User: The target is a putative transcriptional regulator from Sulfolobaceae.

Target sequence: MESRSPGEEVKSICPIVETIKIIGTESRLIVLRYLFDGPKGFNQLLRLTGLSSKTLSSTLKFMEESGIVERKVVATRPFKVEYTLTQKGKDLESLFKQMGQWGEKWVLNRGS

Starting nanobody, numbered sequentially: EVQLVESGGGLVQAGGSLRLSCVASGIDISYDVLAWYRQPPGNERDWVATILDDLTGYADSVKGRFTVSRDNAKNTLYLQMNSLEPEDTATYYCWDDNHEIWGQGTLVTVSS

Predicted starting complex, target first:
């Protein structure tokens, strides 16, 4: 017998959609882009991304809460922090390279 | 316009107390690394206290006498200074490490 219990539905969760919920804003993508190059301070990220300080603050807070970015205390007298990728964040780099290659070919019309 | 404005300085007898305030405008300091520094007359600016989220740190010379805190709803950093000594005489500055900005300073004079 190949039936399921009446009234039960199989929940379908798409990993791509769930990934986009986490990284799918321009501010998150551009912050990630620069963090692949190594740890950065807040003011360094302001200069590199061109984001407003409010947008950068909220973006970093969200990415920290999502486990993609780690705020690492690198000194304590006074406190100094750097933002770095967790292993979860670092694993996105291959995805970004492929997205970049697709964009170069199909959106920007550049040959490989 | 982005600025930090200190207040609450003044003349106080040794053993007395003062509370300094630093009001931020044009930025939200809730996520930031904040600090108090002081510059004794004729000397270099020295670190006093630092705060990040609920974490605090103090210079050895003020530990146990000074308390740093903040009120995010008022966008304000505080320094409670108790058991003041003549050696605490200085201009006190607040510092936002994320935005790399200084306040204008407030003078504290402790008489013997």
């Amino acid at each position: 017998m190949e039936s399921r219990s009446p009234g039960e539905e199989v929940k379908s969760i798409c990993p791509i959609v769930e990934t986009i919920k986490i990284i799918g804003t321009e501010s998150r993508l551009i912050v990630l882009r620069y963090l692949f190059d190594g740890p950065k301070g807040f003011n360094q990220l302001l200069r590199l991304t061109g984001l407003s300080s409010k947008t950068l603050s909220s973006t970093l807070k969200f990415m920290e809460e999502s486990g993609i970015v780690e705020r690492k205390v690198v000194a304590t007298r006074p406190f100094k922090v750097e933002y770095t990728l967790t292993q979860k964040g670092k694993d996105l780099e291959s995805l970004f390279k492929q997205m970049g290659q697709w964009g170069e070919k199909w959106v920007l019309n550049r040959g490989s | 316009e982005v600025q930090l404005v200190e207040s609450g300085g003044g003349l106080v007898q040794a053993g007395g107390s003062l509370r300094l305030s630093c009001v931020a405008s044009g930025i939200d300091i809730s996520y930031d690394v904040l600090a108090w520094y002081r510059q004794p007359p004729g000397n270099e600016r020295d670190w006093v206290a630092t705060i990040l989220d609920d974490l605090t740190g103090y210079a050895d010379s003020v530990k146990g006498r000074f308390t740093v805190s903040r009120d995010n709803a008022k966008n304000t950093l505080y320094l409670q200074m108790n058991s003041l000594e003549p050696e605490d005489t200085a201009t006190y500055y607040c510092w936002d490490d994320n935005h790399e900005i200084w306040g204008q300073g407030t003078l504290v004079t402790v008489s013997s």

All structures and binding effects here are computed, and none has been tested experimentally.

Does Y31→T give the nanobody better affinity than it starts with?

Model: Yes, better predicted affinity. In CDR1, Y31 lies against the target's L60, K61, R71 and Y83 and hydrogen-bonds to its E64. Threonine only grazes target S57 and R71, so the contacts don't explain the gain. This design becomes the incumbent, the best so far and the base for further swaps.

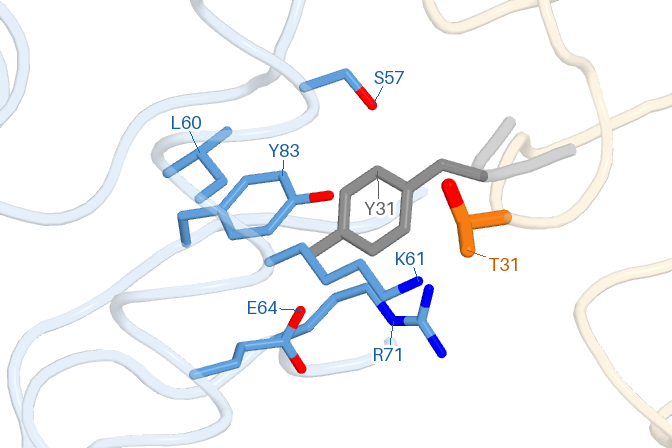
Y31→T, with the old side chain gray, the new one orange, and target S57, L60, K61, E64, R71 and Y83 blue. The close-ups each come from a single predicted structure, whose polar contacts are dashed; only those that persist from model to model count as bonds in the text.

User: True or false: the design with L52→R and T56→I would outperform the incumbent.

Model: False, it is predicted to underperform badly. In CDR2, L52 rests on target R71 and F79, while T56 skims that phenylalanine. With both swaps, no reliable binding arrangement emerges. An arginine beside R71 may be repelled, but neither swap is tested alone.

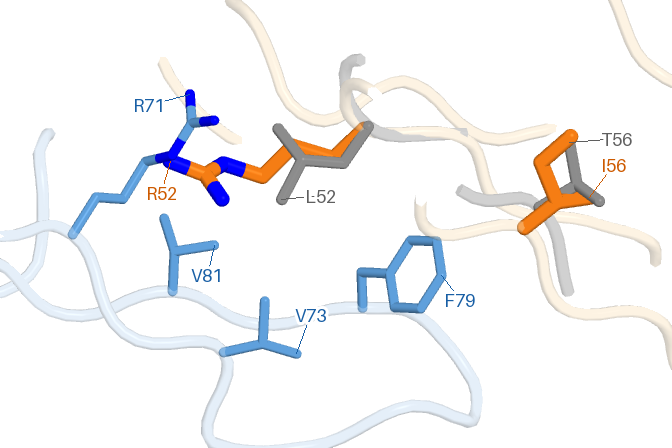
L52→R and T56→I, overlaid on the earlier pose, with target R71, V73, F79 and V81.

User: Hypothetically, would D53→K make binding worse or better?

Model: Much worse, in the model. D53 in CDR2 forms a salt bridge with target R71, and the lysine design cannot be placed with confidence. Reversing the charge probably turns attraction into repulsion.

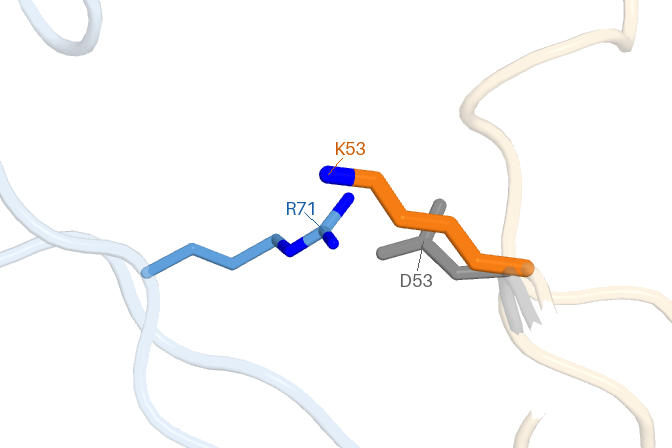
D53→K, overlaid on the earlier pose, with target R71.

User: Is binding preserved in the G57→N design?

Model: Preserved and improved, as modelled. This CDR2 glycine only brushes target F79. Asparagine hydrogen-bonds to the backbone of target T76, and the binder's neighbouring Y58 gains a backbone hydrogen bond to target R77. These bonds plausibly fasten CDR2 to the target's loop. The incumbent now carries T31 and N57.

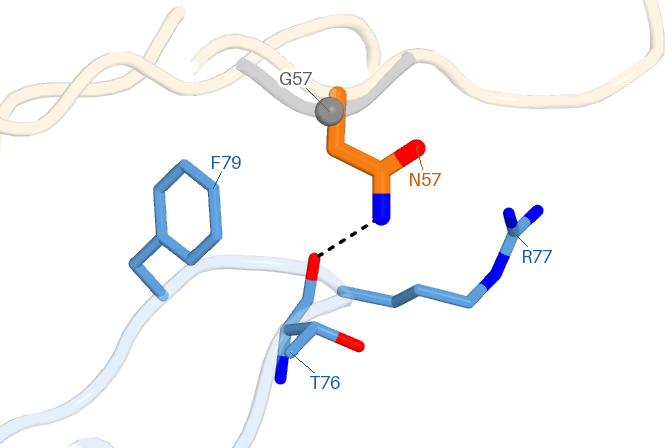
G57→N beside target T76, R77 and F79.

User: Do N57→D and N98→K together make it a weaker binder?

Model: Yes, far weaker by prediction. D57 trades the bond to target T76 for packing and a salt bridge with target R77. In CDR3, K98 stays against target F42 but exchanges a backbone hydrogen bond with target N43 for a bond to target S57. Elsewhere, binder T31 gains a backbone bond to target R71, binder L52 loses its packing there, and binder E100 loses a salt bridge with target R47. The new contacts apparently don't cover the losses, though neither swap can be singled out.

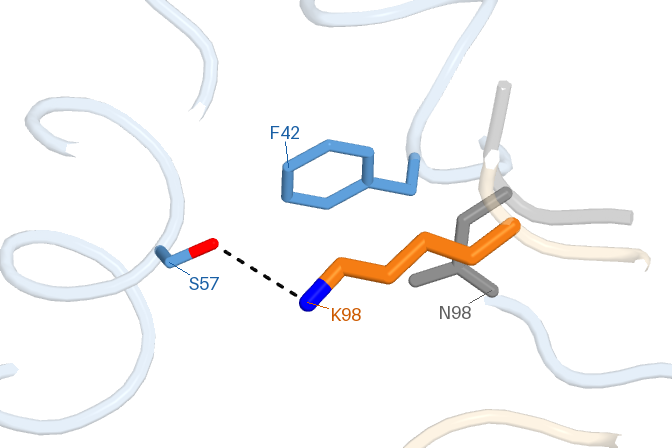
N98→K beside target F42 and S57.

User: Does D97→A disrupt association with the target?

Model: Yes, association is predicted to weaken. D97 in CDR3 forms a salt bridge with target K80. With alanine the binder sits differently, and A97 contacts target F79 and K80 and makes a backbone hydrogen bond with target V81. Losing the charge pair may contribute, but the shifted pose clouds the cause.

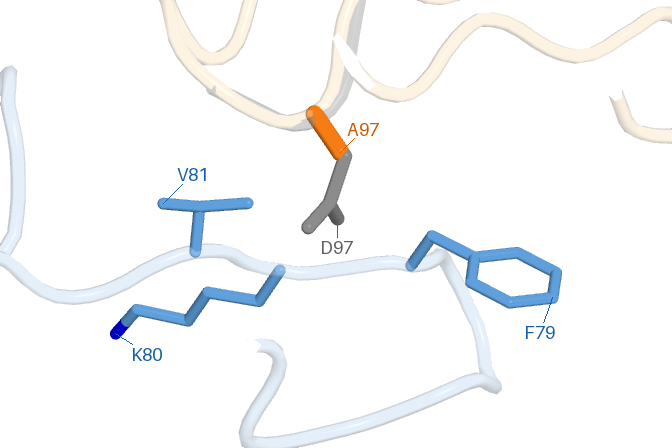
D97→A, with the old binder overlaid on the new pose, near target F79, K80 and V81.

User: Does N57→Y give better affinity than the incumbent has?

Model: No, much poorer expected affinity. N57 bonds to the backbone of target T76, whereas the tyrosine design finds no convincing pose. The ring is probably too bulky beside this loop.

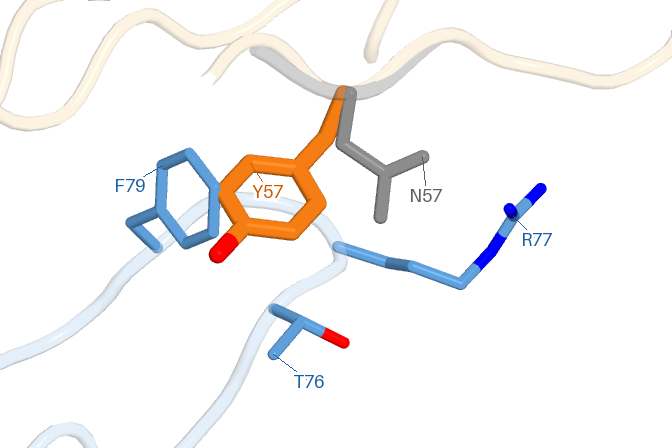
N57→Y, overlaid on the earlier pose, with target T76, R77 and F79.

User: True or false: T50→V with A59→V would outperform the incumbent.

Model: False, it is predicted to fall far short. In CDR2, T50 nestles against target P78 and F79 and hydrogen-bonds to the latter's backbone, while A59 hardly reaches target R77. The new design has no dependable placement. Valine resembles threonine in shape but lacks its hydroxyl, a plausible cause, although A59→V could also contribute.

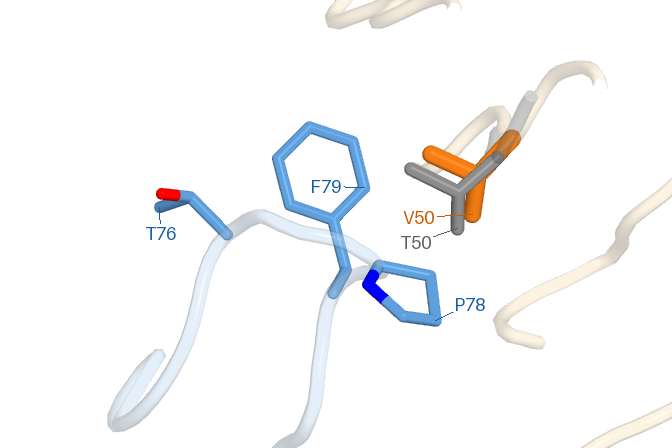
T50→V beside target T76, P78 and F79.

User: Would D97→E make binding worse or better?

Model: Neither, according to the prediction. Glutamate keeps the negative charge but only grazes target K80, without aspartate's salt bridge. That bridge therefore seems dispensable, at least while the residue remains acidic. The incumbent keeps D97.

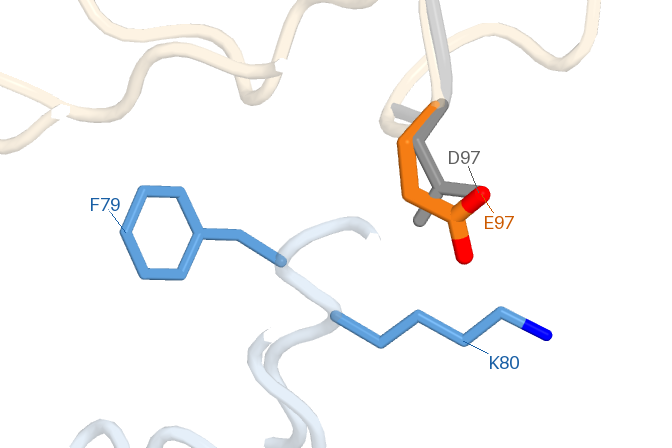
D97→E beside target F79 and K80.

User: Is binding preserved with N98→L?

Model: No, predicted binding is greatly reduced. N98 leans on target F42 and shares a backbone hydrogen bond with target N43. Leucine could in principle do both, yet no trustworthy complex forms. Asparagine may help CDR3 hold the necessary shape.

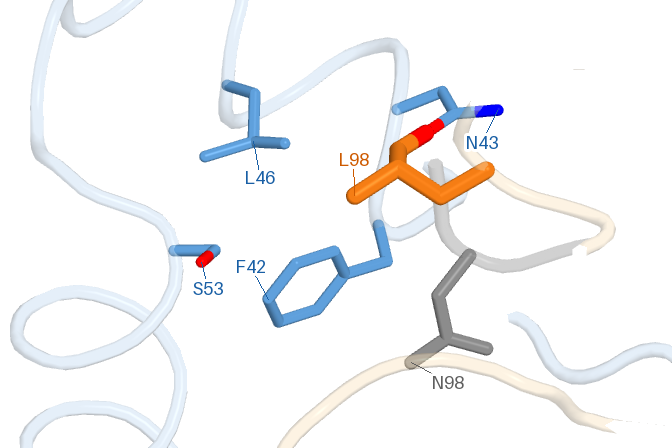
N98→L beside target F42, N43, L46 and S53.

User: Does N57→Q make it a weaker binder?

Model: Yes, much weaker in the model. Glutamine keeps the bond to target T76 and adds packing against target F79, and binder T31 gains a backbone bond to target R71. However, binder T50 loses its hydrogen bond to target F79, and binder E100 its salt bridge with target R47. The extra length may nudge the interface out of register.

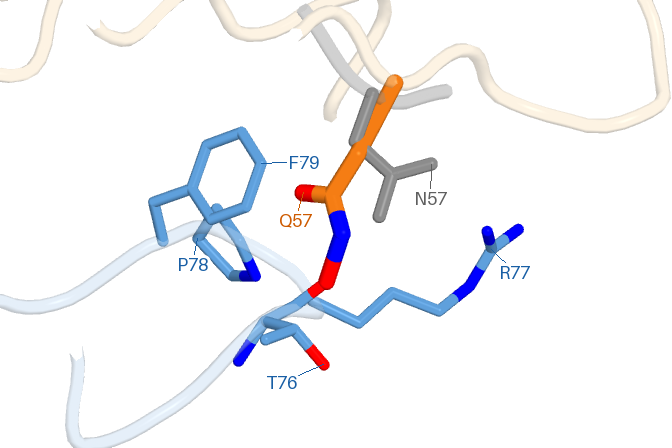
N57→Q beside target T76, R77, P78 and F79.

User: Does V33→F disrupt association?

Model: Yes, severely, by prediction. V33 in CDR1 fits against target F79 and V81, and with phenylalanine the binder's position becomes uncertain. This hydrophobic spot likely lacks room for an aromatic ring.

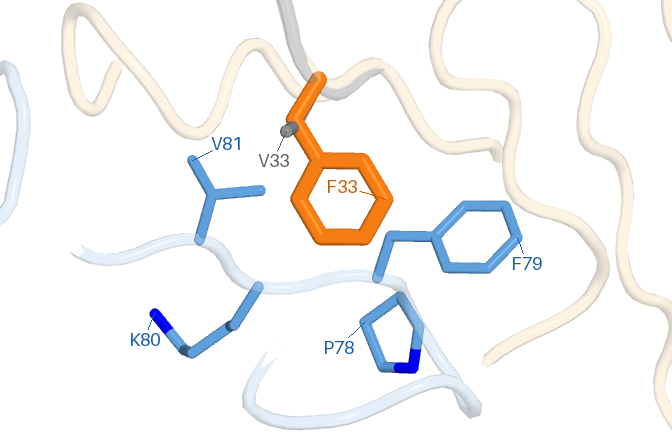
V33→F, overlaid on the earlier pose, with target P78, F79, K80 and V81.

User: Does V33→D give better affinity than the incumbent has?

Model: No, far poorer computed affinity, again without a reliable pose. Aspartate is small, but burying a charge where valine meets target F79 and V81 is probably costly.

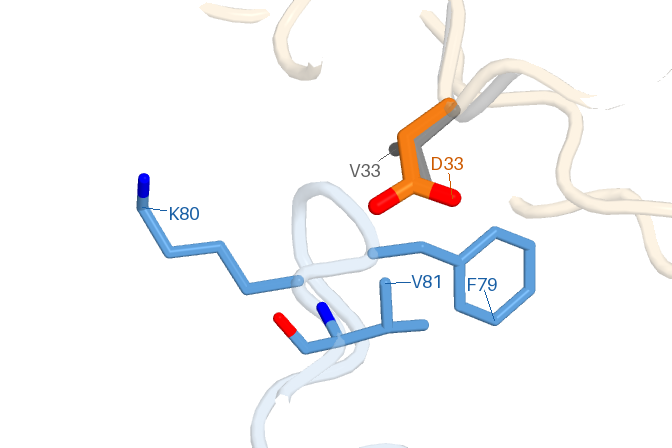
V33→D, overlaid on the earlier pose, with target F79, K80 and V81.

User: True or false: the A59→Y design would outperform the incumbent.

Model: False, the two are predicted to roughly tie. Both side chains make only glancing contact with target R77, suggesting room at this edge of CDR2 but little to gain. A59 stays.

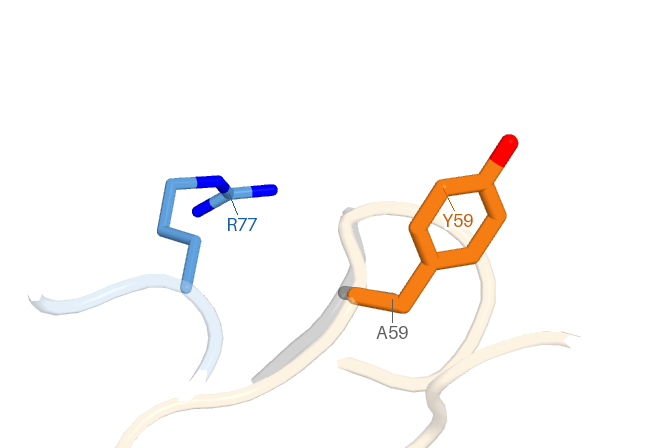
A59→Y beside target R77.

User: Hypothetically, would V33→P with E100→Q make binding worse or better?

Model: Better, as modelled. Proline, compact and nonpolar like valine, still fits against target F79 and V81. In CDR3, Q100 stays against target N43 but gives up glutamate's hydrogen bond to it and the salt bridge with target R47. Meanwhile, binder N57 gains packing against target F79, and binder H99 a backbone hydrogen bond to target N43. The loops may settle more snugly, though neither swap can be credited alone. Both join the incumbent.

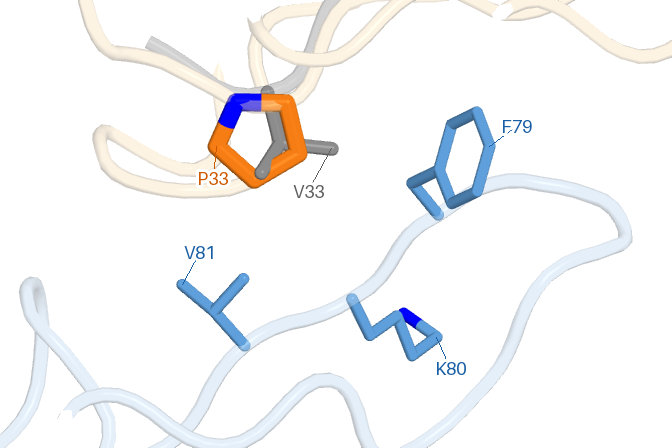
V33→P beside target F79, K80 and V81.

User: Is binding preserved with Y58→R?

Model: Yes, predicted binding is essentially preserved. This CDR2 residue's backbone hydrogen bond to target R77 gives way to a faint touch, and binder N57 loses its packing against target F79. Those losses appear tolerable, but the incumbent keeps Y58.

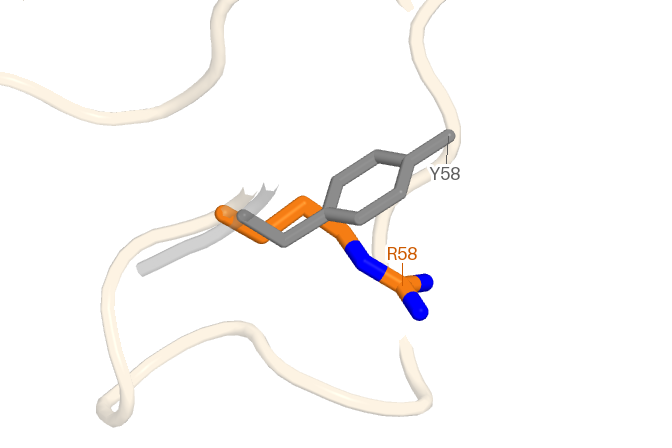
Y58→R, with no target residue near enough to be drawn.

User: Does P33→Y make it a weaker binder?

Model: Yes, it is expected to be far weaker. Proline tucks against target F79 and V81, whereas the tyrosine design has no credible placement. As with phenylalanine, crowding is the likely reason, and P33 stays.

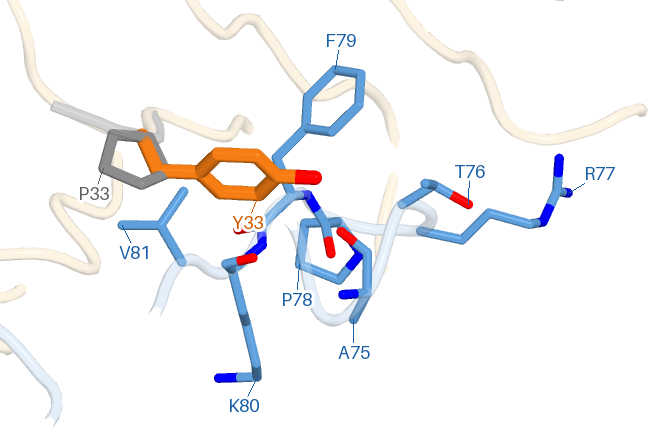
P33→Y, overlaid on the earlier pose, with target residues A75 through V81.

User: Which design is best overall?

Model: The one carrying Y31→T, V33→P, G57→N and E100→Q, which has a confidently modelled interface and is predicted to bind far better than the start.

Its sequence: EVQLVESGGGLVQAGGSLRLSCVASGIDISTDPLAWYRQPPGNERDWVATILDDLTNYADSVKGRFTVSRDNAKNTLYLQMNSLEPEDTATYYCWDDNHQIWGQGTLVTVSS

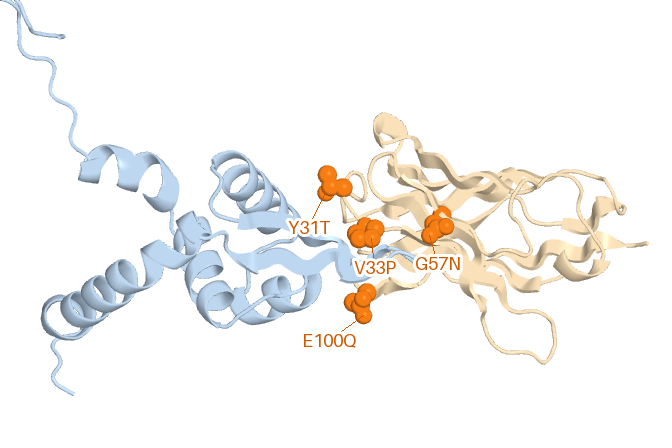
The final complex, with the target pale blue, the binder pale orange and the changed side chains as orange spheres.

User: What does this target want from a binder?

Model: The predictions favor a close fit around the target's T76 to V81 stretch, especially F79, which binder P33, T50, L52, L55 and N57 surround. Binder W47 covers target R77 and P78. Acidic binder residues D53, D60 and D97 pair with target R71, R77 and K80 respectively, though glutamate also serves at 97. Binder N98, H99 and Q100 engage the target's helix at F42 and N43.

On the binder, the favored choices are threonine over tyrosine at 31, a compact nonpolar residue at 33, aspartate at 53, and asparagine at 57 and 98. Leucine at 52 and a hydroxyl at 50 look worth keeping, though that evidence comes from paired swaps. Positions 58 and 59 appear more forgiving. The predictions argue against aromatic or acidic residues at 33, longer side chains at 57, alanine at 97, leucine at 98, and positive charge facing target R71.